# Mutating a nanobody against a Flavobacterium T9SS type A sorting domain-containing protein

The target, a T9SS type A sorting domain-containing protein from Flavobacterium sp.: MWVTSLVASQCGQPTAASLTQQLNITPYPGFPNYRVKLEEISGEDVVTTEEKIFVYSNFKLNQFSIAGSGKNCNVFVAIKLNGVFGDYDTPCDLFTAAAPRTIKPEFKATAYPNSFATNFMIDVKTSGESVVIIKVYDMVRRLIDQREVRVLDIETTTIGERYPSGIYNVVVSQEDTVETVRVVKR

The starting nanobody binder, numbered sequentially like the target: EVQLVESGGGLVQAGGSLRLSCAASGFTVSDVAMYWYRQAPGKEREWVAAIIDSGNTYYADSVKGRFTISRDNSKNTVYLQMNSLKPEDTAVYYCNVQGGDEFPDPGDYWGQGTQVTVSS

Predicted starting complex, target first:
């Protein structure tokens, strides 16, 4: 079975996260959904648990009804692909911190157009200066394009000009932060 | 429930202006990318403009300098101001959002469209 988890920088002890911080899942290629199980821990006991399904490889703790500040939690991720969920793997331990005075800038990527005839481009919101890696996967999870682009060059980078018609999963990453967007070539 | 309702279309003479509105419900327009598309009779739907959650705006080459996308977060509404209209702009205009995990039923959402007809 295929497995994934939170990215390394957000997984491990002790990791602290606010309820509004974006948590990132290491994306699995193809068109998966992700099932996230949140367990609240008190001592050695699981106090409560909640599962949610996400379309994207990111989420926030405040999307869970049981989430609260000042708690130890385990975060499990399972992949849903082709109608079947895989098993959960080793959880990530998290501590839910009170909202920080300074919120870490989020990494965001958006395709435009999201349905394209010729090519598309990526809008990236980032405070980081590391290169941005763009990986494009087709409907059968084959990597068909990979770019390593400096942040300053993103606005002039066009993608998809010679792709066949179809749906594509675009994974945009910078260091440990990852965004996934879906585009359609017509 | 996610709904998009376009309005503001109509008949206008070439060189004129129209403002289209896309009233959204079931989500917050400033949290997502919002798009305008158009479809002329016998043609494929084509992208017109986008506004990203950050506020950045992008346009198809055919409309740059003439059309402006904007939003009013207090009304949860996205606008398309269309100036210097040409007969080629005649189409049904659609607003679009691709919803993620914040939506009850994630997916691709379209409004019903609003007709714009530009006469010469």
């Amino acid at each position: 079975m295929w497995v994934t988890s939170l990215v390394a920088s957000q997984c491990g002890q002790p990791t602290a996260a606010s309820l509004t911080q974006q948590l990132n899942i290491t994306p699995y290629p193809g068109f998966p959904n992700y099932r996230v199980k949140l367990e609240e821990i008190s001592g050695e006991d699981v106090v409560t648990t909640e599962e949610k399904i996400f379309v994207y490889s990111n989420f926030k703790l405040n999307q869970f009804s049981i989430a609260g500040s000042g708690k130890n939690c385990n975060v499990f991720v399972a992949i849903k692909l082709n109608g079947v969920f895989g098993d959960y793997d080793t959880p990530c331990d998290l501590f839910t911190a009170a909202a920080p005075r300074t919120i870490k800038p989020e990494f965001k990527a958006t395709a435009y157009p999201n349905s394209f005839a010729t090519n598309f481009m990526i809008d990236v919101k980032t405070s980081g200066e590391s290169v941005v890696i763009i990986k494009v996967y087709d409907m059968v999870r084959r990597l068909i394009d990979q770019r390593e682009v400096r942040v300053l060059d993103i606005e002039t980078t066009t993608i998809g000009e010679r792709y066949p018609s179809g749906i594509y999963n675009v994974v945009v990453s910078q260091e440990d932060t990852v965004e996934t967007v879906r585009v359609v070539k017509r | 429930e996610v709904q998009l309702v376009e309005s503001g279309g109509g008949l206008v003479q070439a060189g004129g202006s129209l403002r289209l509105s896309c009233a959204a419900s079931g989500f917050t327009v400033s949290d997502v990318a919002m798009y305008w598309y158009r479809q002329a009779p016998g043609k494929e739907r084509e992208w017109v403009a986008a506004i990203i959650d950050s506020g950045n705006t992008y346009y198809a080459d055919s409309v740059k300098g003439r059309f402006t996308i904007s939003r009013d977060n207090s009304k949860n509404t996205v606008y398309l101001q269309m100036n210097s209209l040409k007969p080629e702009d005649t189409a049904v205009y659609y607003c679009n959002v691709q919803g993620g995990d914040e939506f009850p039923d994630p997916g691709d959402y379209w409004g019903q469209g609003t007709q714009v007809t530009v006469s010469s």

All structures and effects on binding here are computed predictions, not measurements.

## Round 1: Y35D + I52L

With Y35D + I52L, predicted binding suffers badly. In the starting binder, Y35 of CDR1 hydrogen-bonds to the backbone of target A111 and rests against Y112, P113 and N114, while I52 of CDR2 meets target T110 and D123. The mutant cannot be placed reliably. A short, charged aspartate probably replaces the ring poorly, though leucine's different branching may also matter.

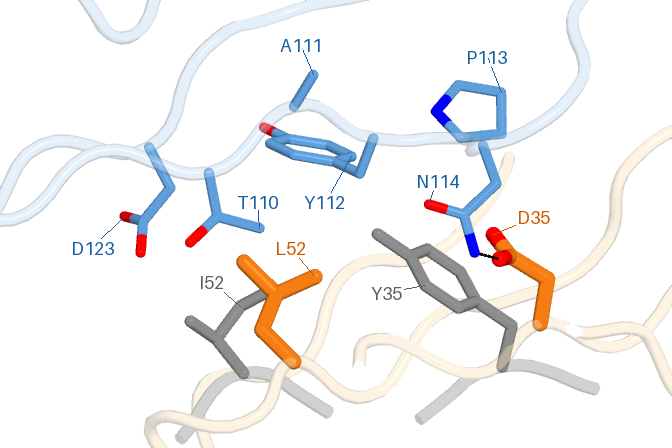
Y35D + I52L beside target T110 to N114 and D123, with old side chains gray, new ones orange and target residues blue. The close-ups each come from a single predicted structure, whose polar contacts are dashed; the text follows the consensus of the predictions, so the two can differ.

## Round 2: Y35L + D53K + Y58L

The Y35L + D53K + Y58L form is predicted to grip the target far less tightly than the incumbent, still the starting design. Its placement is uncertain. In CDR2, D53 forms a salt bridge with target K108, which lysine could turn into repulsion. Binder Y58 lies against target Y112 and D123 and hydrogen-bonds to the latter. Leucine preserves neither tyrosine's ring nor its hydroxyl.

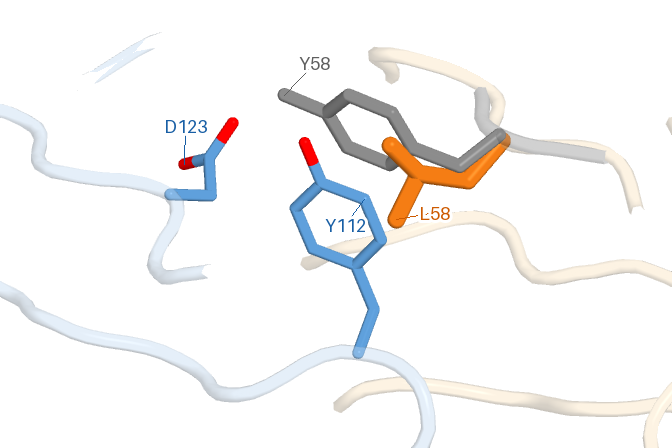
Y58L, overlaid on the earlier pose, with target Y112 and D123.

## Round 3: D31S + Y35E + S54G

If you make D31S + Y35E + S54G, expected binding goes down sharply. No dependable binding mode emerges. Binder D31 has no steady contact to lose and S54 only grazes target D123, so suspicion falls on Y35E, which puts a charge where a ring covered target Y112 and P113.

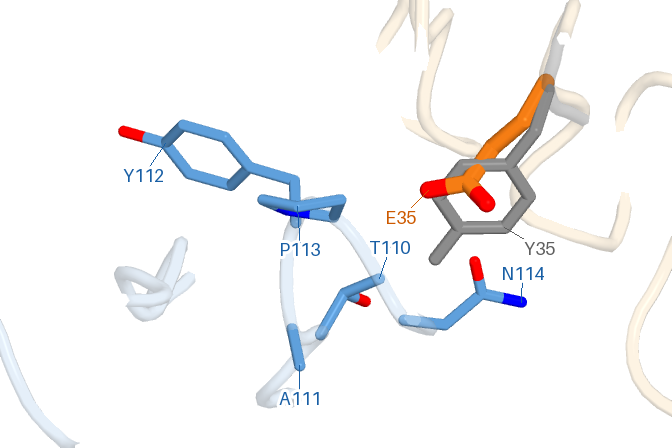
Y35E, overlaid on the earlier pose, with target T110 to N114.

## Round 4: S54G + Y58F + G99K

With S54G + Y58F + G99K, modelled binding suffers heavily. The binder's position becomes unclear. Phenylalanine keeps the ring of Y58 but cannot hydrogen-bond to target D123. Adding a glycine to CDR2 and removing the noncontacting G99 from CDR3 could also alter the loops, so the cause stays open.

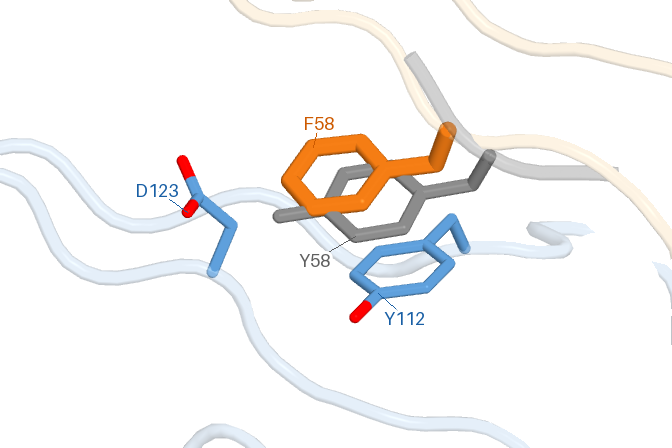
Y58F with target Y112 and D123.

## Round 5: G100E + D101G

The G100E + D101G form is expected to grip about as tightly as the incumbent, which stays. In CDR3, position 100 makes no steady contact before or after, and position 101 loses a faint touch on target V55. The pose shifts and binder F103 gains contact with target M139, Y168 and N169, to no evident benefit.

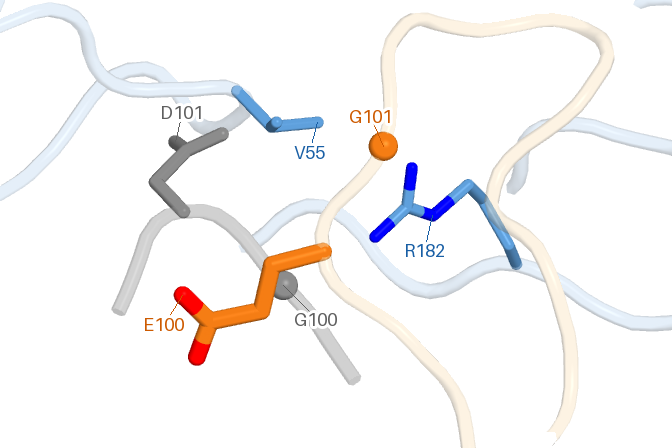
G100E + D101G with target V55 and R182, the old binder overlaid on the new pose.

## Round 6: S54W + G100E + G107T

If you make S54W + G100E + G107T, predicted binding goes up greatly, and this becomes the incumbent. Where serine only brushed target D123, W54 spreads across two strand segments, K108 to T110 and D123 to K125, and hydrogen-bonds to D123. An indole suits such a surface, offering a broad face and an NH donor.

The pose shifts, and binder I52 leaves target D123. Binder E100 makes no steady contact and T107 just reaches target R182, so tryptophan is the likeliest contributor, although it is not tested alone.

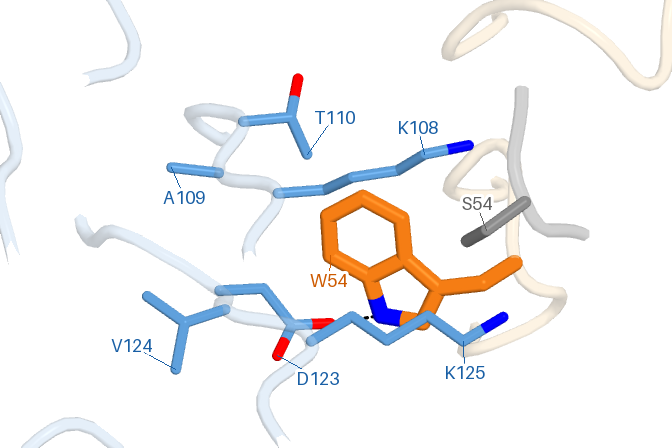
S54W with target K108 to T110 and D123 to K125.

## Round 7: D53N + W54S

With D53N + W54S, computed binding suffers severely. The model finds no trustworthy arrangement. In the incumbent, D53 only skims target T110, so losing the tryptophan's broad coverage and its bond to target D123 seems the larger cost.

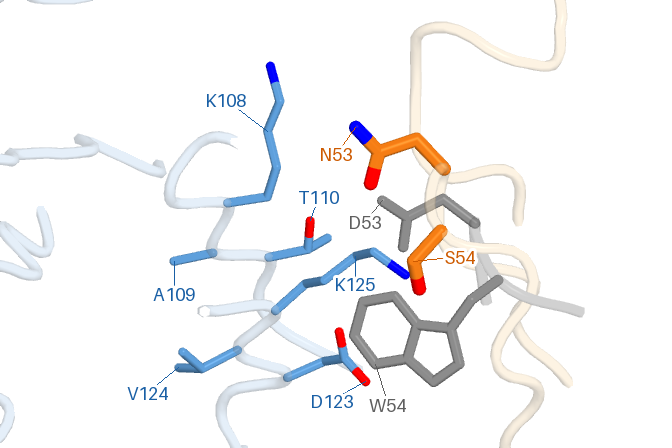
D53N + W54S with target K108 to T110 and D123 to K125.

## Round 8: Y35S + N56Y + Y58D

The Y35S + N56Y + Y58D form is predicted to hold the target much less tightly. Its docking is unresolved. Serine is too small to fill the place of Y35. Binder N56 and Y58 both hydrogen-bond to target D123, and the mutations replace one with a bulky ring and the other with a potentially repelling acid.

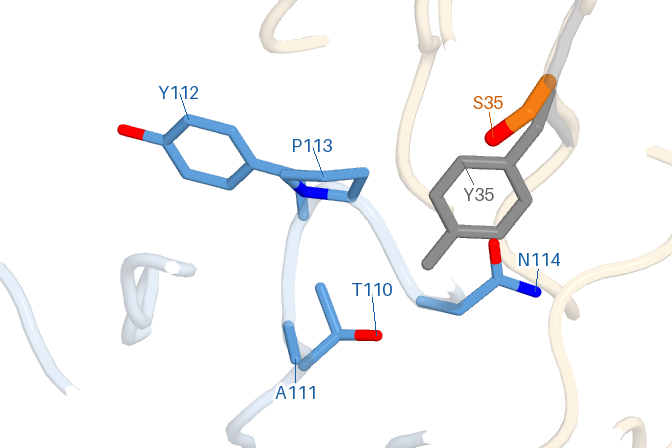
Y35S, overlaid on the earlier pose, with target T110 to N114.

## Round 9: W54S + T107D + D108S

If you make W54S + T107D + D108S, modelled binding goes down steeply. Binder S54 retains only a slight touch on target D123. In CDR3, T107's light contact and D108's salt bridge, both with target R182, disappear. The pose shifts, restoring the binder's I52 contact with target D123 and its D53 salt bridge with target K108, but these apparently cannot compensate.

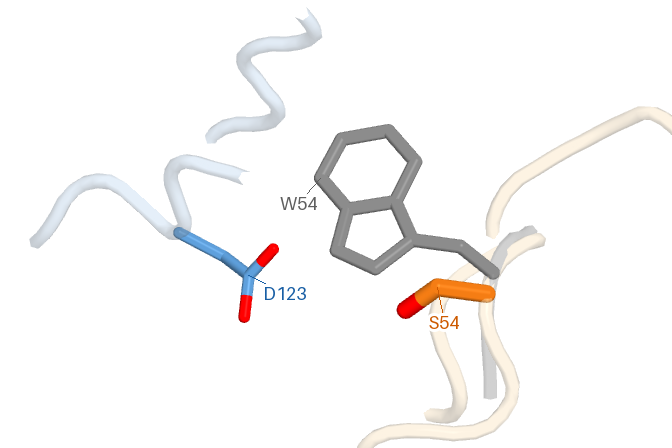
W54S with target D123, the old binder overlaid on the new pose.

## Round 10: I52E + D53S

With I52E + D53S, expected binding suffers greatly. The complex has no convincing geometry. The incumbent's I52 sits against target T110 and Y112, and glutamate would bring a charge to that contact, near the acidic target D123. This seems more damaging than losing binder D53's marginal contact.

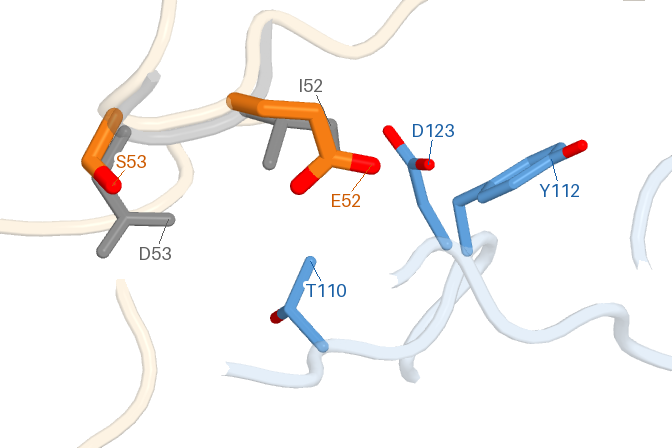
I52E + D53S, overlaid on the earlier pose, with target T110, Y112 and D123.

## Round 11: Y35F + D53I

The Y35F + D53I form is computed to grip far less tightly. Binder F35 still covers target Y112, P113 and N114, but without a hydroxyl it loses the bond to the A111 backbone. Binder I53 makes no steady contact. The ring alone may therefore be insufficient at position 35, though D53I could share the blame.

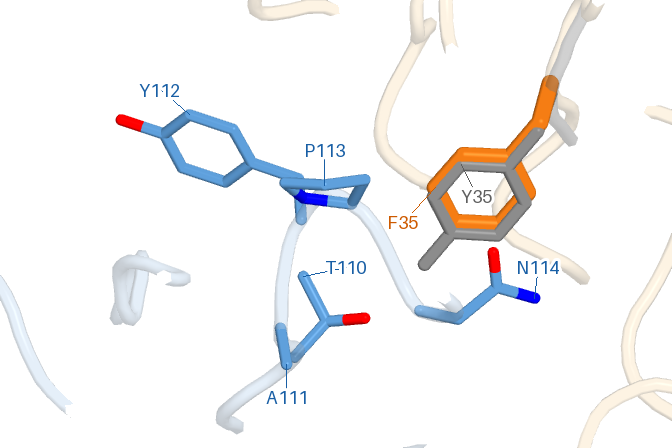
Y35F with target T110 to N114.

## Round 12: D101G + D108Y

If you make D101G + D108Y, predicted binding goes up, and both mutations are carried forward. Binder position 108 trades its salt bridge with target R182 for contact with N114 and V184 and a hydrogen bond to the N114 backbone. Binder G101, replacing an aspartate with no steady contact, bonds to target R182 through its backbone.

Binder E102 also gains contact with target N33, and F103 with M139 and N169. Glycine's flexibility may help CDR3 settle more closely.

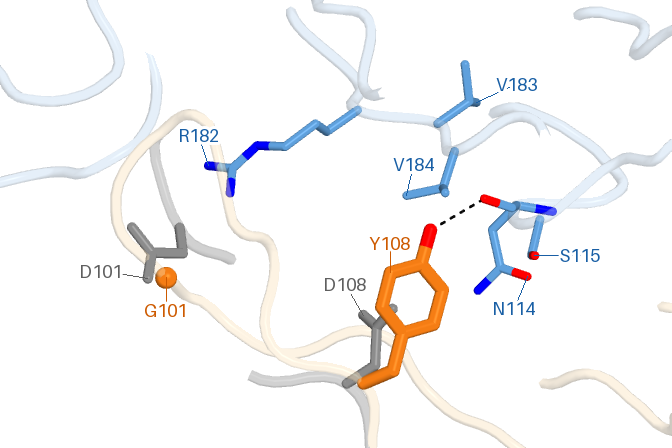
D101G + D108Y with target N114, S115 and R182 to V184, the old binder overlaid on the new pose.

## Round 13: A50K + Q98P + D105G

With A50K + Q98P + D105G, modelled binding suffers badly. Where the binder sits is uncertain. Its Q98 lies against target R182 and hydrogen-bonds to that residue's backbone, a role proline would struggle to fill. Lysine may crowd target Y112, which A50 lightly touches, while glycine removes D105's faint contacts with target I167 and R182.

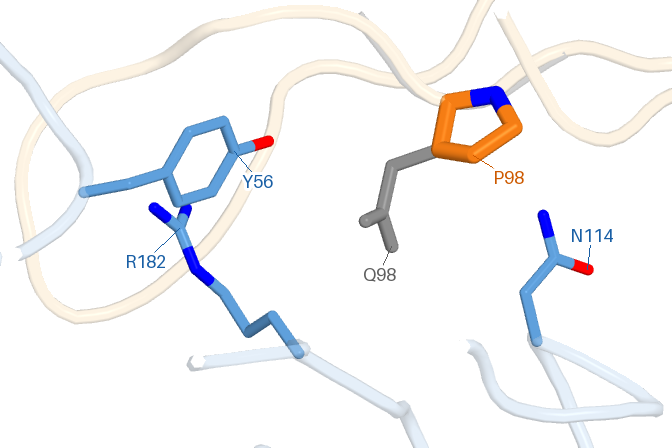
Q98P, overlaid on the earlier pose, with target Y56, N114 and R182.

## Round 14: F103Y + P104E

The F103Y + P104E form is expected to grip less tightly. The binder's ring at 103 leaves target D138, M139 and N169 for R141. Binder P104 nestles against target M139 and I167, nonpolar side chains that E104 hardly reaches. Binder E102 also loses its contact with target N33 and its salt bridge with K80, perhaps because the loop loses proline's rigidity.

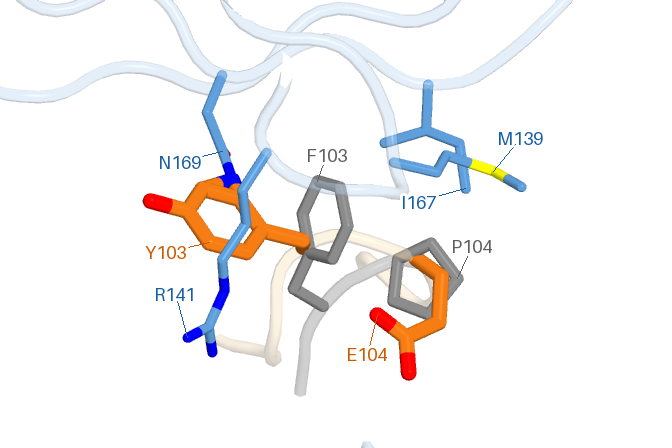
F103Y + P104E with target M139, R141, I167 and N169, the old binder overlaid on the new pose.

## Round 15: G99N + Y108R

If you make G99N + Y108R, computed binding goes up, giving a new incumbent. Binder N99 gains only light contact with target V55 and Y56, and R108 gives up tyrosine's contacts with target N114 and V184 without making steady ones.

These local changes do not explain the gain, which may come from rearrangement within CDR3. Binder Q98 now hydrogen-bonds to target N114, F103 bonds through its backbone to R182, and P106 meets V183. In exchange, Q98 stops resting against target R182, and F103 leaves M139 and N169.

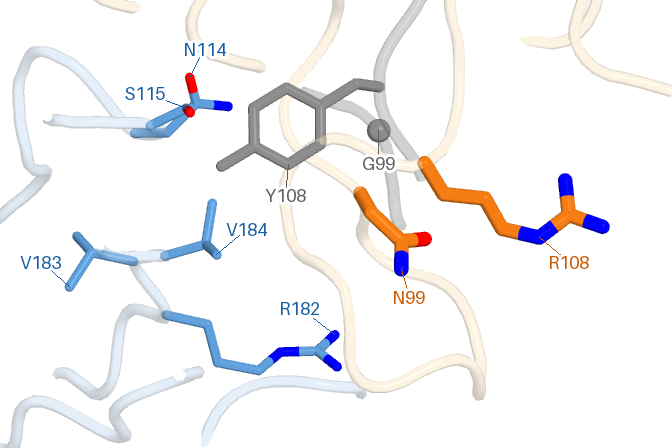
G99N + Y108R with target N114, S115 and R182 to V184.

## Round 16: A50D + F103E + P106W

With A50D + F103E + P106W, predicted binding suffers severely. No credible placement results. Binder P106 fits against target R182 to V184 and bonds through its backbone to N114, an arrangement tryptophan's bulk could disrupt. The other mutations add acids beside target Y112 and at binder position 103, whose backbone bonds to target R182.

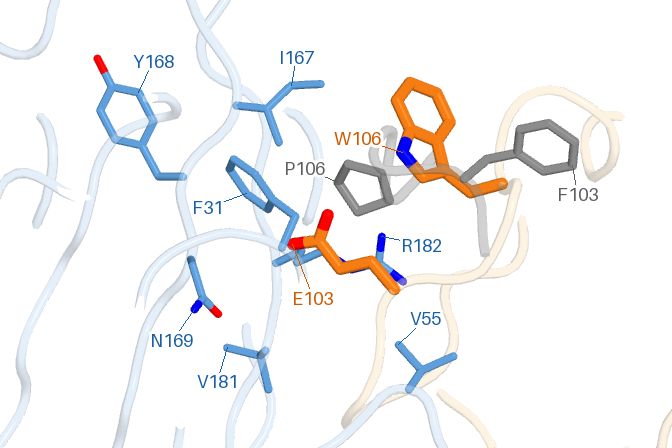
F103E + P106W, overlaid on the earlier pose, with target residues including I167, N169 and R182.

## Round 17: A33Y + N99I + P104Y

The A33Y + N99I + P104Y form is predicted to grip much less tightly. Its orientation is undetermined. All three original residues touch the target lightly: A33 at T110, N99 at V55 and Y56, and P104 at F31, I167 and R182. Bulkier replacements may not fit, or may reshape the loops.

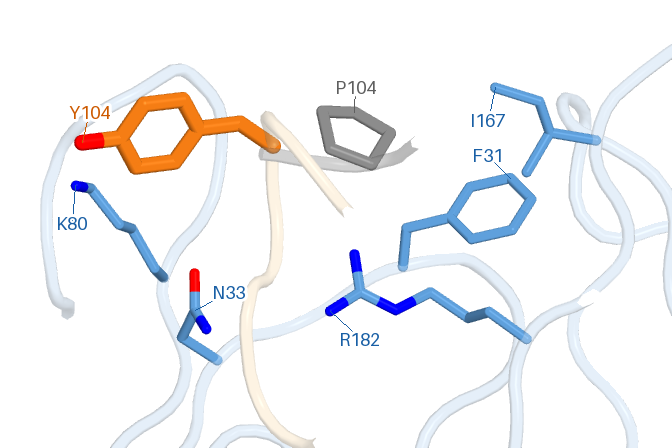
P104Y, overlaid on the earlier pose, with target F31, N33, K80, I167 and R182.

## What the target asks of a binder

The best design comes from round 15 and is predicted to bind far better than the start, with a confidently modelled interface. It carries S54W + G99N + G100E + D101G + G107T + D108R.

Its sequence: EVQLVESGGGLVQAGGSLRLSCAASGFTVSDVAMYWYRQAPGKEREWVAAIIDWGNTYYADSVKGRFTISRDNSKNTVYLQMNSLKPEDTAVYYCNVQNEGEFPDPTRYWGQGTQVTVSS

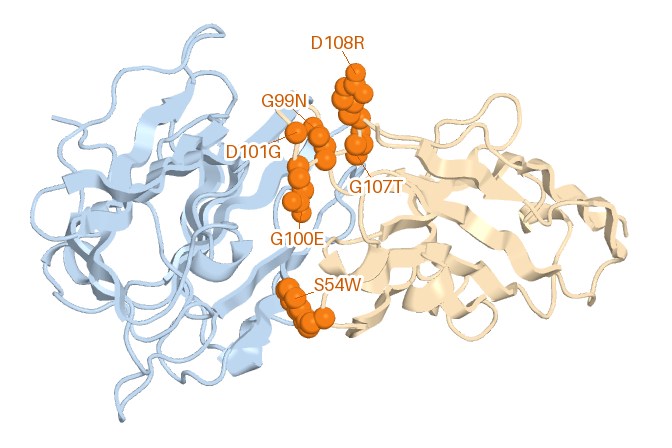
The final complex, with the target pale blue, the binder pale orange and side chains that differ from the start as orange spheres.

The predictions favor aromatic cover for target A111 to S115. Binder Y35 supplies a ring and a hydrogen bond, supported by framework Y37 and W47, which are never varied. In CDR2 they favor tryptophan at 54 across the target's strands, nonpolar I52 against T110, and hydrogen-bond donors at 54, 56 and 58 around target D123.

In CDR3, loop shape appears important. Binder N96, Q98 and the P106 backbone bond to target N114, Q98 and the F103 backbone bond to R182, and E102 pairs with K80. The favored loop has glycine at 101 and prolines at 104 and 106, while position 108 needs no steady contact.

The predictions argue against replacing Y35 or Y58, shrinking W54, placing acids near target D123, adding charge beside Y112 and exchanging the CDR3 prolines. Because every round combines mutations, each of these preferences remains an inference.